# Antibody Fv replacements against an XRE-family HTH domain

The target is a DNA-binding transcriptional regulator from Eubacteriales, with an XRE-family helix-turn-helix (HTH) domain.

Target sequence: MGFPERLVELRTRHGMTQKELAEKLGVSRGTIGMYEIGQRDPDTETIIKLTKIFNVSADYLMGLSDIPNPYKDTTNDSSSNADNEIKPDDNEEYFTISELIAFIKEKRKKKEGK

Starting Fv, numbered sequentially along each chain: VH: EVQLVESGGGLVKPGGSLKLSCTASGFTFNDDIMSWVRQTPEKRLEWVAFIDPAGGDAYYPDTVKGRFTISRDNAENTLYLQMSSLKSEDTAIYYCARDSEPGLDYWGLGTTLTVSS VL: DIQMTQSPSSLSASLGGRVTITCKASQDLYNRLAWYQHKPGKGPRLLIHYASKLQPGIPSRFSGSGSGRDYSFSISNLEPEDVATYYCLQNARGYSFGAGTKLELK

In silico complex, binder last:
């Protein structure tokens, strides 16, 4: 199962139409359609937005893992628990691959420094 | 009401060229993937091409790649299929189709291409 | 490329009866399978998408089911307007159609 199949699954499970997801991402409905039939790959910024919308890891979204959010049980660096406890610095939007890598590095440093 | 009206079909000799048009109305044309699908004399449906909403990316099966070009004019709500190096196997009814959620949901009536000596 | 095997190629049934058409894919479709009705002189009509979801305005006597590689389409309480050719379409990776099933009334 790869990104097109996971996108359909996640969107459908959240009760969203292609149009609704397109509005959240700032793209056309047809662009979502292209993603879902495996004919267009999303850019890194879109991947980051999708991880936030669906609360899943990029690895899950890309079909590299079967675990939707592997970090949920070990830290509060997922969005759902960030409001209640000491949190990693994850409030920024991630628009590039280098920004995503920097975000992962900061989370790893916080875990190691404890 | 969604309408898709194809035109430009006809009789062409092998090796010839022809351009099909499809005029769209009743929906926001530039939001949707648009496709050409053909029905052969054997009644098979074959996908021929589709094009992204902006018109920047086009996709083809190997059977027509390099010979057919799909394009769109979003200002005129018109989809095109430029066909060249036509073969007898290209004889078919060509349909314009809209791809929305839940898929190819509206099709035109078709226009007929016959490739014959 | 995903290969679609549609069966049967034709069938004949009585008014008020029930028919079932199947499509088998060469790989998992994850329910990305649609069913179309095609009548001469008209464009194909989308009946069912995502394996089992009826399009608005399609009578409930049309139904779809299945998962993985194996999908079925049924018409109950056959009416004269159901005489047509029926096709499945996969949209899991590009588009591929089944070969079609011609339905006739006895």
């Amino acid at each position: 199962m790869g990104f097109p199949e996971r996108l359909v699954e996640l969107r459908t499970r959240h009760g969203m139409t292609q149009k609704e997801l397109a509005e959240k991402l700032g793209v056309s409905r047809g662009t979502i359609g292209m993603y879902e039939i495996g004919q267009r790959d999303p850019d890194t910024e879109t991947i980051i937005k999708l991880t936030k919308i669906f609360n899943v890891s990029a690895d899950y979204l890309m079909g590299l893992s079967d675990i939707p959010n592997p970090y949920k049980d070990t830290t509060n660096d997922s969005s759902s628990n960030a409001d209640n406890e000491i949190k990693p610095d994850d409030n920024e939007e991630y628009f590039t691959i280098s920004e995503l890598i920097a975000f992962i590095k900061e989370k790893r440093k916080k875990k190691e420094g404890k | 009401e969604v309408q898709l009206v194809e035109s430009g079909g006809g009789l062409v000799k092998p090796g010839g060229s022809l351009k099909l048009s499809c005029t769209a109305s009743g929906f926001t044309f530039n939001d949707d993937i648009m496709s050409w699908v053909r029905q052969t004399p054997e009644k098979r449906l074959e996908w021929v091409a589709f094009i992204d909403p902006a018109g920047g990316d086009a996709y083809y099966p190997d059977t027509v790649k390099g010979r057919f070009t799909i394009s769109r004019d979003n200002a005129e709500n018109t989809l095109y299929l430029q066909m060249s190096s036509l073969k007898s196997e290209d004889t078919a009814i060509y349909y314009c189709a809209r791809d929305s959620e839940p898929g190819l949901d509206y099709w035109g009536l078709g226009t007929t291409l016959t490739v014959s000596s | 490329d995903i290969q679609m095997t549609q069966s049967p190629s034709s069938l004949s049934a009585s008014l008020g009866g029930r028919v079932t058409i199947t499509c088998k894919a060469s790989q998992d479709l994850y329910n990305r399978l649609a069913w179309y009705q095609h009548k001469p002189g008209k464009g194909p009509r989308l009946l069912i998408h995502y394996a089992s979801k009826l399009q608005p305005g399609i009578p409930s006597r049309f139904s779809g089911s299945g998962s993985g590689r194996d999908y079925s389409f049924s018409i109950s309480n056959l009416e004269p307007e159901d005489v047509a050719t029926y096709y499945c379409l996969q949209n899991a990776r590009g588009y591929s159609f089944g070969a079609g099933t011609k339905l006739e009334l006895k």

All structures and outcomes here are computed predictions, plausible but not verified by measurement.

## Step 1: VH P53N, VH Y59F and VL Y30F

In the starting design, VH P53 rests against target S28 and G30, and VL Y30 against target M1 and E5. VH Y59 lies on target M34 and Q39 and hydrogen-bonds to the Q39 backbone.

Together, the replacements are predicted to impair binding. The variant cannot be placed reliably, so the loss of the tyrosine hydroxyls is only a possible cause.

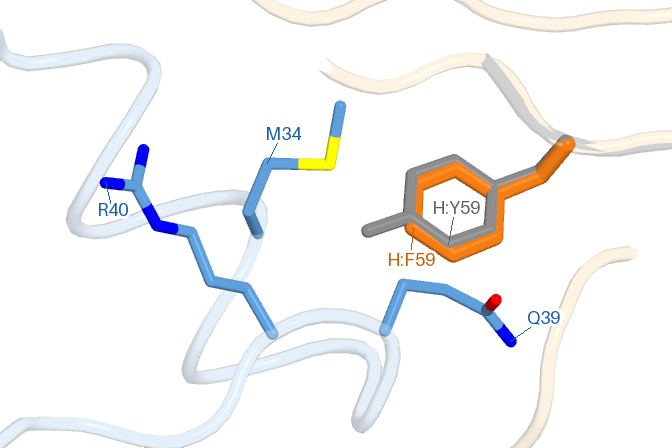
VH Y59F overlaid on the earlier pose, with the old side chain gray, the new one orange and target M34, Q39 and R40 blue. Throughout, dashed lines are the polar contacts of just the one model drawn; only those that persist from model to model count as bonds in the text.

## Step 2: VH D57N and VH Y59M

This step neutralizes VH D57, which grazes target R40, and puts methionine in place of the VH Y59 ring on target M34 and Q39.

Computed binding goes down, and the new contacts are uncertain. A flexible methionine may substitute poorly for a flat ring, or the charge near R40 may matter.

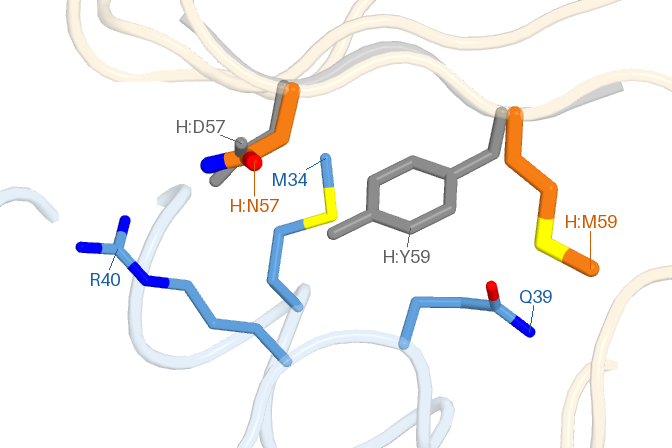
VH Y59M and D57N superimposed on the earlier pose, with target M34, Q39 and R40.

## Step 3: VL Y30V and VL R32P

Both replacements fall in CDR-L1. VL Y30 covers target M1 and E5, while VL R32 lies along target E5 and V8 and hydrogen-bonds to the P4 backbone.

The pair is predicted to destabilize the complex severely. No dependable structure emerges, but valine has less reach than tyrosine, and proline could distort the loop.

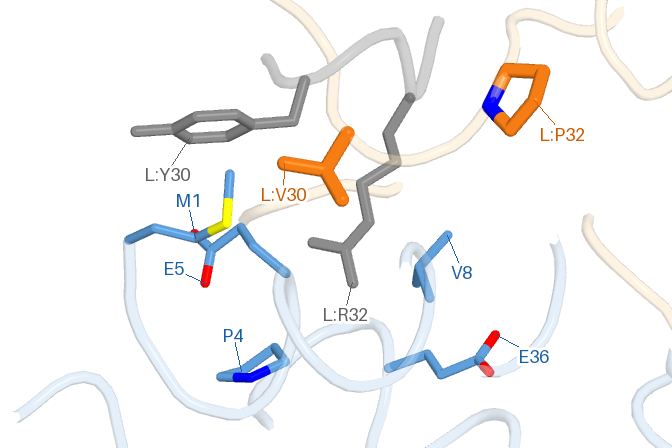
VL Y30V and R32P with target M1, P4, E5, V8 and E36.

## Step 4: VH Y59L and VH D99Y

Leucine replaces VH Y59 at target M34 and Q39. Tyrosine replaces VH D99 in CDR-H3, whose backbone hydrogen-bonds to target R29.

This is expected to reduce affinity greatly. The geometry is unresolved, though a bulky ring might crowd R29, and leucine cannot supply the hydrogen bond of the tyrosine it replaces.

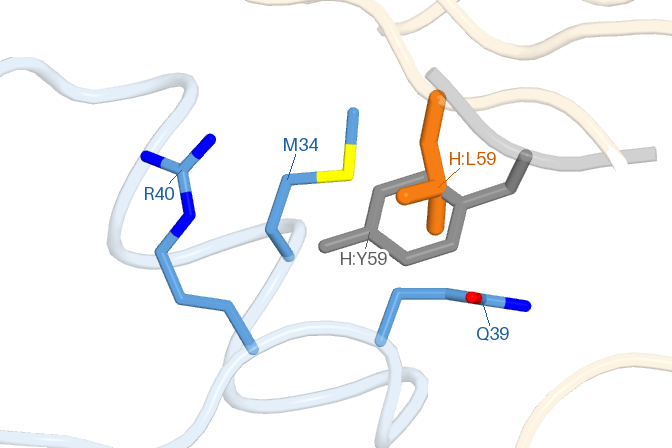
VH Y59L beside target M34, Q39 and R40.

## Step 5: VH P102I

VH P102, a CDR-H3 residue without lasting target contact, becomes isoleucine.

Computed binding is essentially unchanged, and the replacement is not kept. Isoleucine also stays clear of the target, which may explain the tolerance. A salt bridge appears between VL R93 and target E5 without evident benefit.

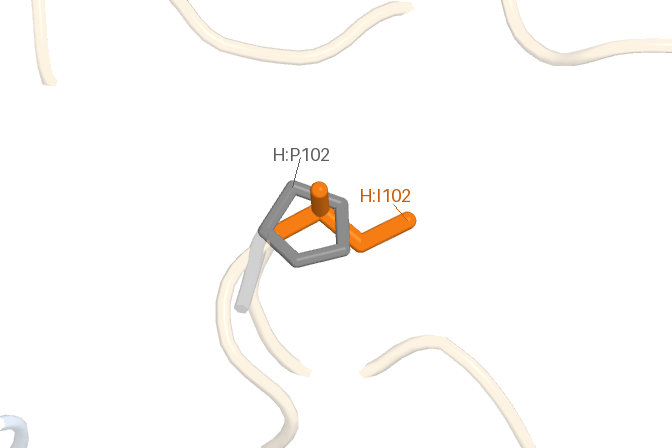
VH P102I, with no target residue near enough to draw.

## Step 6: VH S100G

Glycine removes the side chain of VH S100, which only brushes target Q18 and R29.

The change is expected neither to help nor to hurt, so the starting design stays. Glycine keeps the same faint contacts, suggesting that the hydroxyl adds little. VL R93 again pairs with target E5, while VH P53 leaves target S28.

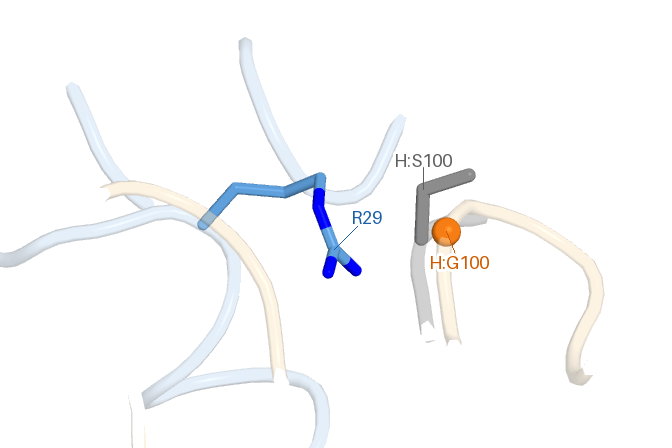
VH S100G next to target R29.

## Step 7: VH P53E

In CDR-H2, glutamate replaces the proline lying against target S28 and G30.

The replacement is predicted to stabilize the complex, and this becomes the best design so far. VH E53 leans on target R29 and hydrogen-bonds to the backbone of R29 and G30. A carboxylate suits exposed backbone NH groups at the start of a helix, which probably explains the gain.

Nearby, VH I33 trades target G33 and M34 for R29, and VH D31 loses its backbone bond to target G30. The VL R93 bridge to target E5 forms too, but it also appeared in steps that gained nothing.

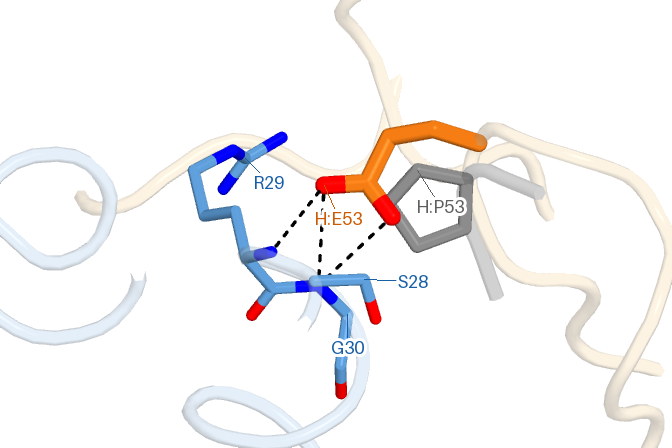
VH P53E with target S28, R29 and G30, the old binder overlaid on the new pose.

## Step 8: VH Y59L, VL Y30N and VL Y50K

With VH E53 in place, VH Y59 lies on target M34 and Q39 and hydrogen-bonds to R40. VL Y30 covers target M1 and E5 and bonds to the M1 backbone, while VL Y50 skims target V8.

Replacing these tyrosines sends computed binding sharply down. Lost aromatic packing is a plausible cause, though there is no trustworthy pose to confirm it.

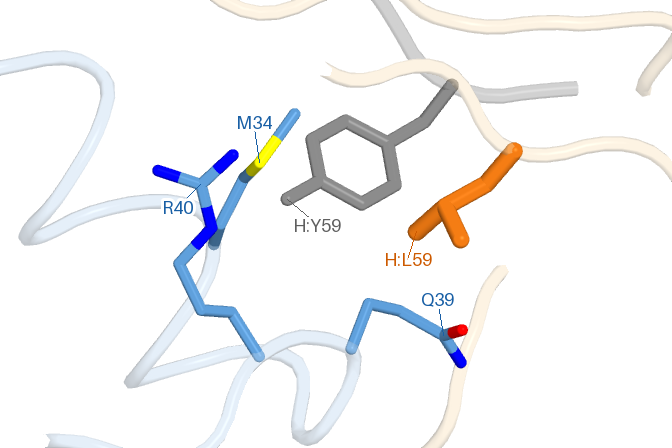
VH Y59L with target M34, Q39 and R40.

## Step 9: VH Y59F, VH E101R and VL R93K

This step removes the VH Y59 hydroxyl near target R40 and reverses the charge of VH E101, which pairs with target R11 and bonds to the Q18 backbone. Lysine replaces VL R93, which touches target P4 and pairs with E5.

The combination is expected to hurt badly. Its placement is uncertain, but repulsion between VH R101 and target R11 is a reasonable suspect.

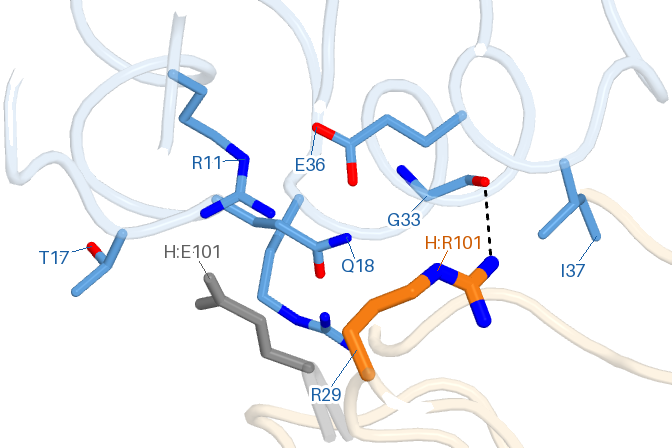
VH E101R among target R11, T17, Q18, R29, G33, E36 and I37.

## Step 10: VH D57P and VL Y30L

VH D57 now touches target M34 and forms a salt bridge with R40. It becomes proline, while leucine replaces VL Y30 at target M1 and E5.

The variant is predicted to impair binding greatly, and its contacts cannot be assigned. Neither new side chain can make the polar bond of its predecessor, which may account for the drop.

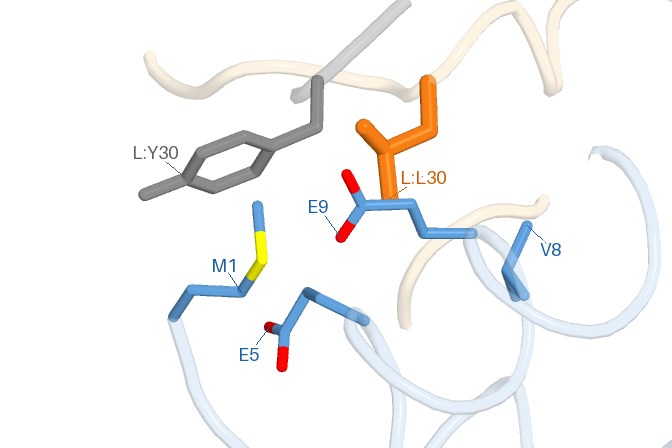
VL Y30L with target M1, E5, V8 and E9.

## Step 11: VH I33S, VH A54K and VH S100G

VH I33 in CDR-H1 sits against target R29 and G30. VH A54 has no regular partner, and VH S100 grazes target R29.

These replacements are expected to enhance affinity, and all are carried forward. VH S33 hydrogen-bonds to target R29, VH K54 stays off the target, and VH G100 remains marginal. Elsewhere, VH D52 gains a hydrogen bond to target S28, VH E53 settles against that serine, and VH W47 meets target Q39.

A small polar residue at VH 33 may let the neighboring loop sit closer. The glycine alone was neutral earlier, but the serine and lysine are not tested separately.

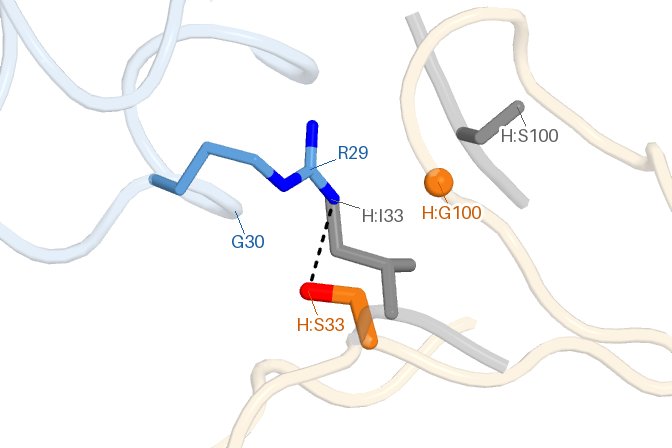
VH I33S and S100G with target R29 and G30.

## Step 12: VH F50I, VH D52S and VH E101M

In the best design so far, VH F50 covers target G30 and M34, VH D52 bonds to target S28, and VH E101 engages target R11 and Q18.

Computed binding falls steeply with the replacements, and no clear arrangement results. Methionine cannot form the R11 salt bridge, although losing the ring or the aspartate could matter as much.

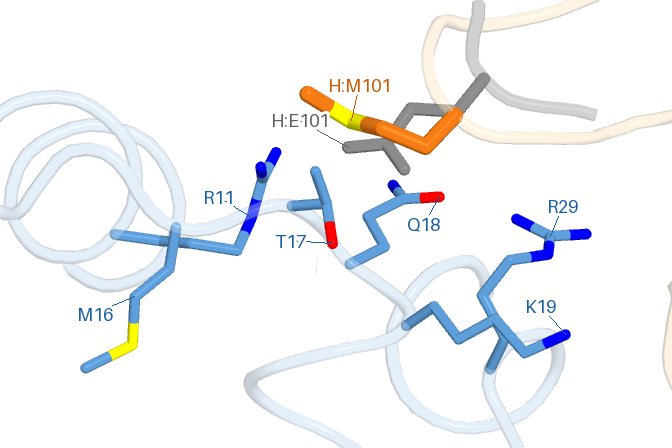
VH E101M with target R11, M16, T17, Q18, K19 and R29.

## Step 13: VH E53D, VL R32Q and VL G94S

This step shortens VH E53, which holds the backbone of target R29 and G30. It also replaces VL R32, now bonded to the target E36 backbone, and VL G94, bonded backbone to backbone with target I37.

The set is predicted to destabilize the complex. VH D53 has no lasting contact, VL Q32 shifts to target T12, and VL S94 only brushes I37. VH S33 and Y59 lose their hydrogen bonds, and VH W47 leaves target Q39. Aspartate may be too short, and serine may disturb a backbone shape that glycine allows.

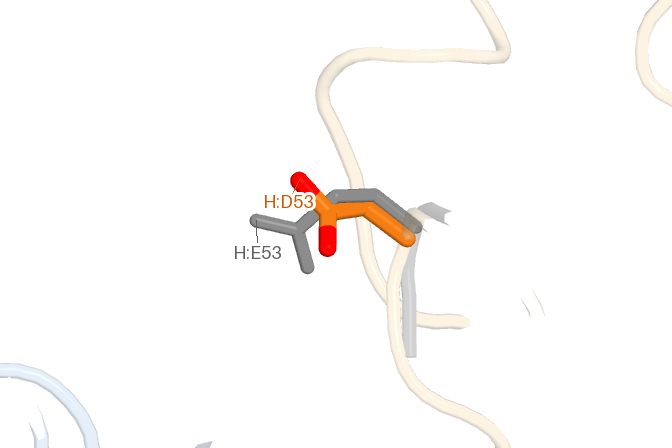
VH E53D, the old binder overlaid on the new pose, with no target residue close enough to show.

## Step 14: VH D57A and VL A92P

Alanine replaces VH D57, the salt-bridge partner of target R40. Proline replaces VL A92 in CDR-L3, which lightly touches target P4, E5, E36 and I37.

A large reduction in affinity is expected. VH A57 merely grazes R40, while VL P92 keeps the faint contacts and adds target G38. The lost salt bridge is the most visible explanation, but strain from proline cannot be excluded.

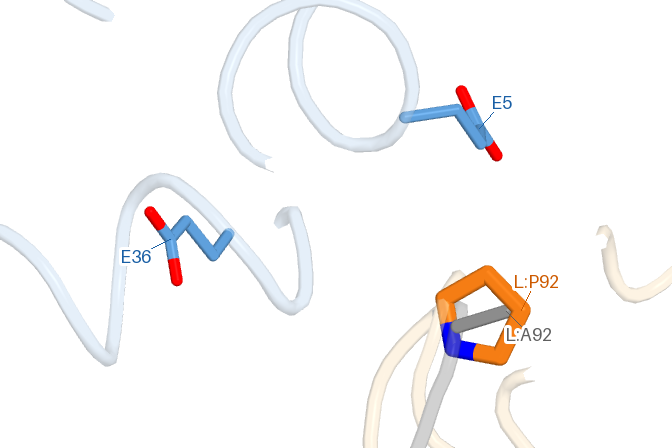
VL A92P near target E5 and E36.

## Step 15: VH A58T and VL N91L

Threonine replaces VH A58, which has no consistent target contact. Leucine replaces VL N91, which skims target E36 and I37.

The pair is predicted to improve binding and joins the best design so far. The VH T58 backbone hydrogen-bonds to target R40, while VL L91 still makes only light contact. Framework residue VH W47 gains target M34 and I37, and VH Y59 leaves target R40 to hydrogen-bond with Q39.

The benefit may be indirect, through better seating on the hydrophobic patch, and cannot be assigned to either replacement alone.

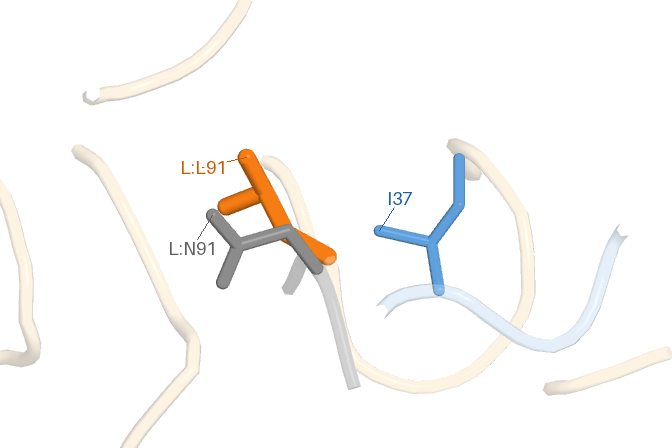
VL N91L beside target I37.

## Step 16: VL Y30S

Serine replaces VL Y30, which lies across target M1 and E5 and bonds to the M1 backbone.

Computed binding goes down. VL S30 retains only a glancing contact with E5. This isolated change suggests that a hydroxyl is not enough without the ring's reach and packing surface.

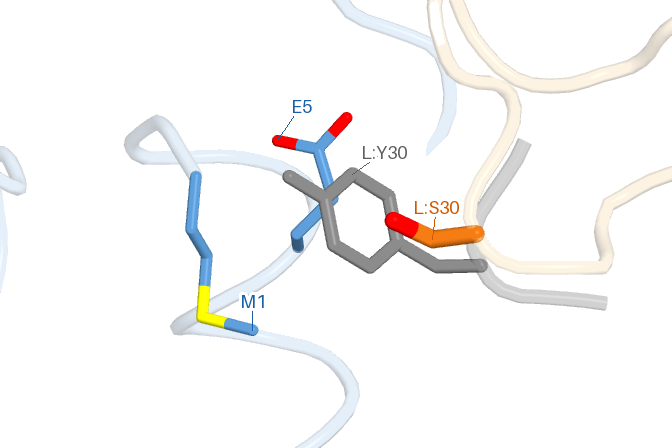
VL Y30S with target M1 and E5.

## Step 17: VH D57N, VH D99E and VL R93A

VH D57 bonds to target T31 and pairs with R40, and the VH D99 backbone bonds to target R29. VL R93 rests on target P4 and pairs with E5.

The replacements are predicted to destabilize the complex greatly. VH N57 keeps just a hydrogen bond to R40, VH E99 grazes R29, and VL A93 brushes target I37. VH D31 and D32 engage R29 as VH S33 releases it, and VH W47 loses target M34 and I37. The missing salt bridges probably outweigh the new contacts.

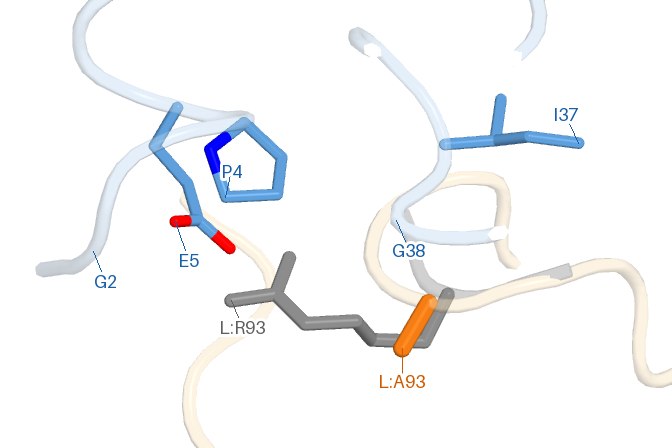
VL R93A with target G2, P4, E5, I37 and G38.

## Step 18: VL K53N

Asparagine replaces VL K53, a CDR-L2 residue with no sustained target contact.

Predicted affinity stays about level, and the change is not kept. Asparagine finds no partner either, as expected for a position outside the interface.

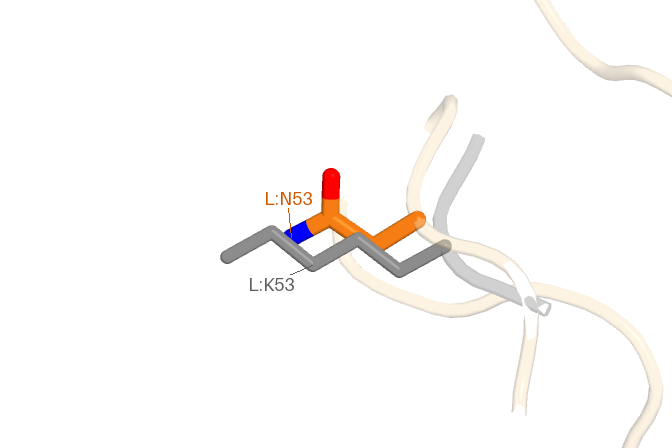
VL K53N, with no target residue within drawing range.

## The resulting design and what the predictions favor

The best design overall comes from step 15 and carries VH I33S, P53E, A54K, A58T and S100G with VL N91L. Its computed binding is far better than that of the start, and its interface is modelled with confidence.

Final sequences: VH: EVQLVESGGGLVKPGGSLKLSCTASGFTFNDDSMSWVRQTPEKRLEWVAFIDEKGGDTYYPDTVKGRFTISRDNAENTLYLQMSSLKSEDTAIYYCARDGEPGLDYWGLGTTLTVSS VL: DIQMTQSPSSLSASLGGRVTITCKASQDLYNRLAWYQHKPGKGPRLLIHYASKLQPGIPSRFSGSGSGRDYSFSISNLEPEDVATYYCLQLARGYSFGAGTKLELK

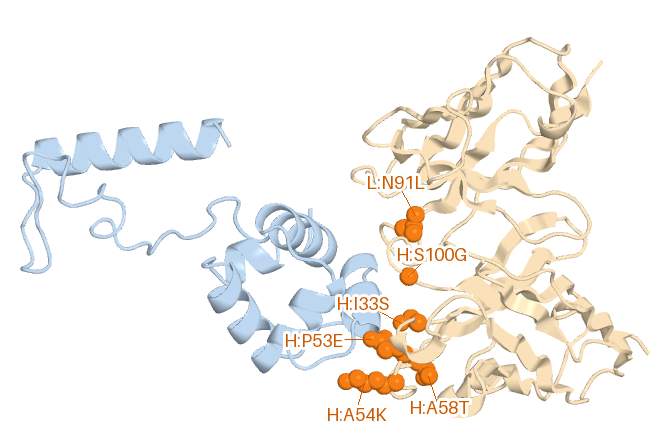
The whole final complex, with the target pale blue, the binder pale orange and side chains that differ from the start as orange spheres.

The predictions favor well-placed acidic residues on VH. The clearest case is glutamate at VH 53, reaching the backbone of target R29 and G30. VH D57 pairs with target R40 and VH E101 with target R11, though their importance is inferred from combined replacements. Hydrogen bonds from VH S33 and the VH D99 backbone to target R29, and from VH D52 to target S28, complete this polar network.

Aromatic side chains are favored around target M34, I37 and Q39, where VH W47, F50 and Y59 and VL Y95 gather. The target's N-terminal region suits a tyrosine at VL 30 and an arginine at VL 93, the latter facing target E5. VL R32 and G94 hold the backbone of target E36 and I37, respectively.

The models disfavor shrinking VL Y30. On the less certain evidence of combined changes, they also disfavor replacing VH Y59, removing the charge of VH D57 or E101, shortening VH E53, and introducing proline into contacting loops.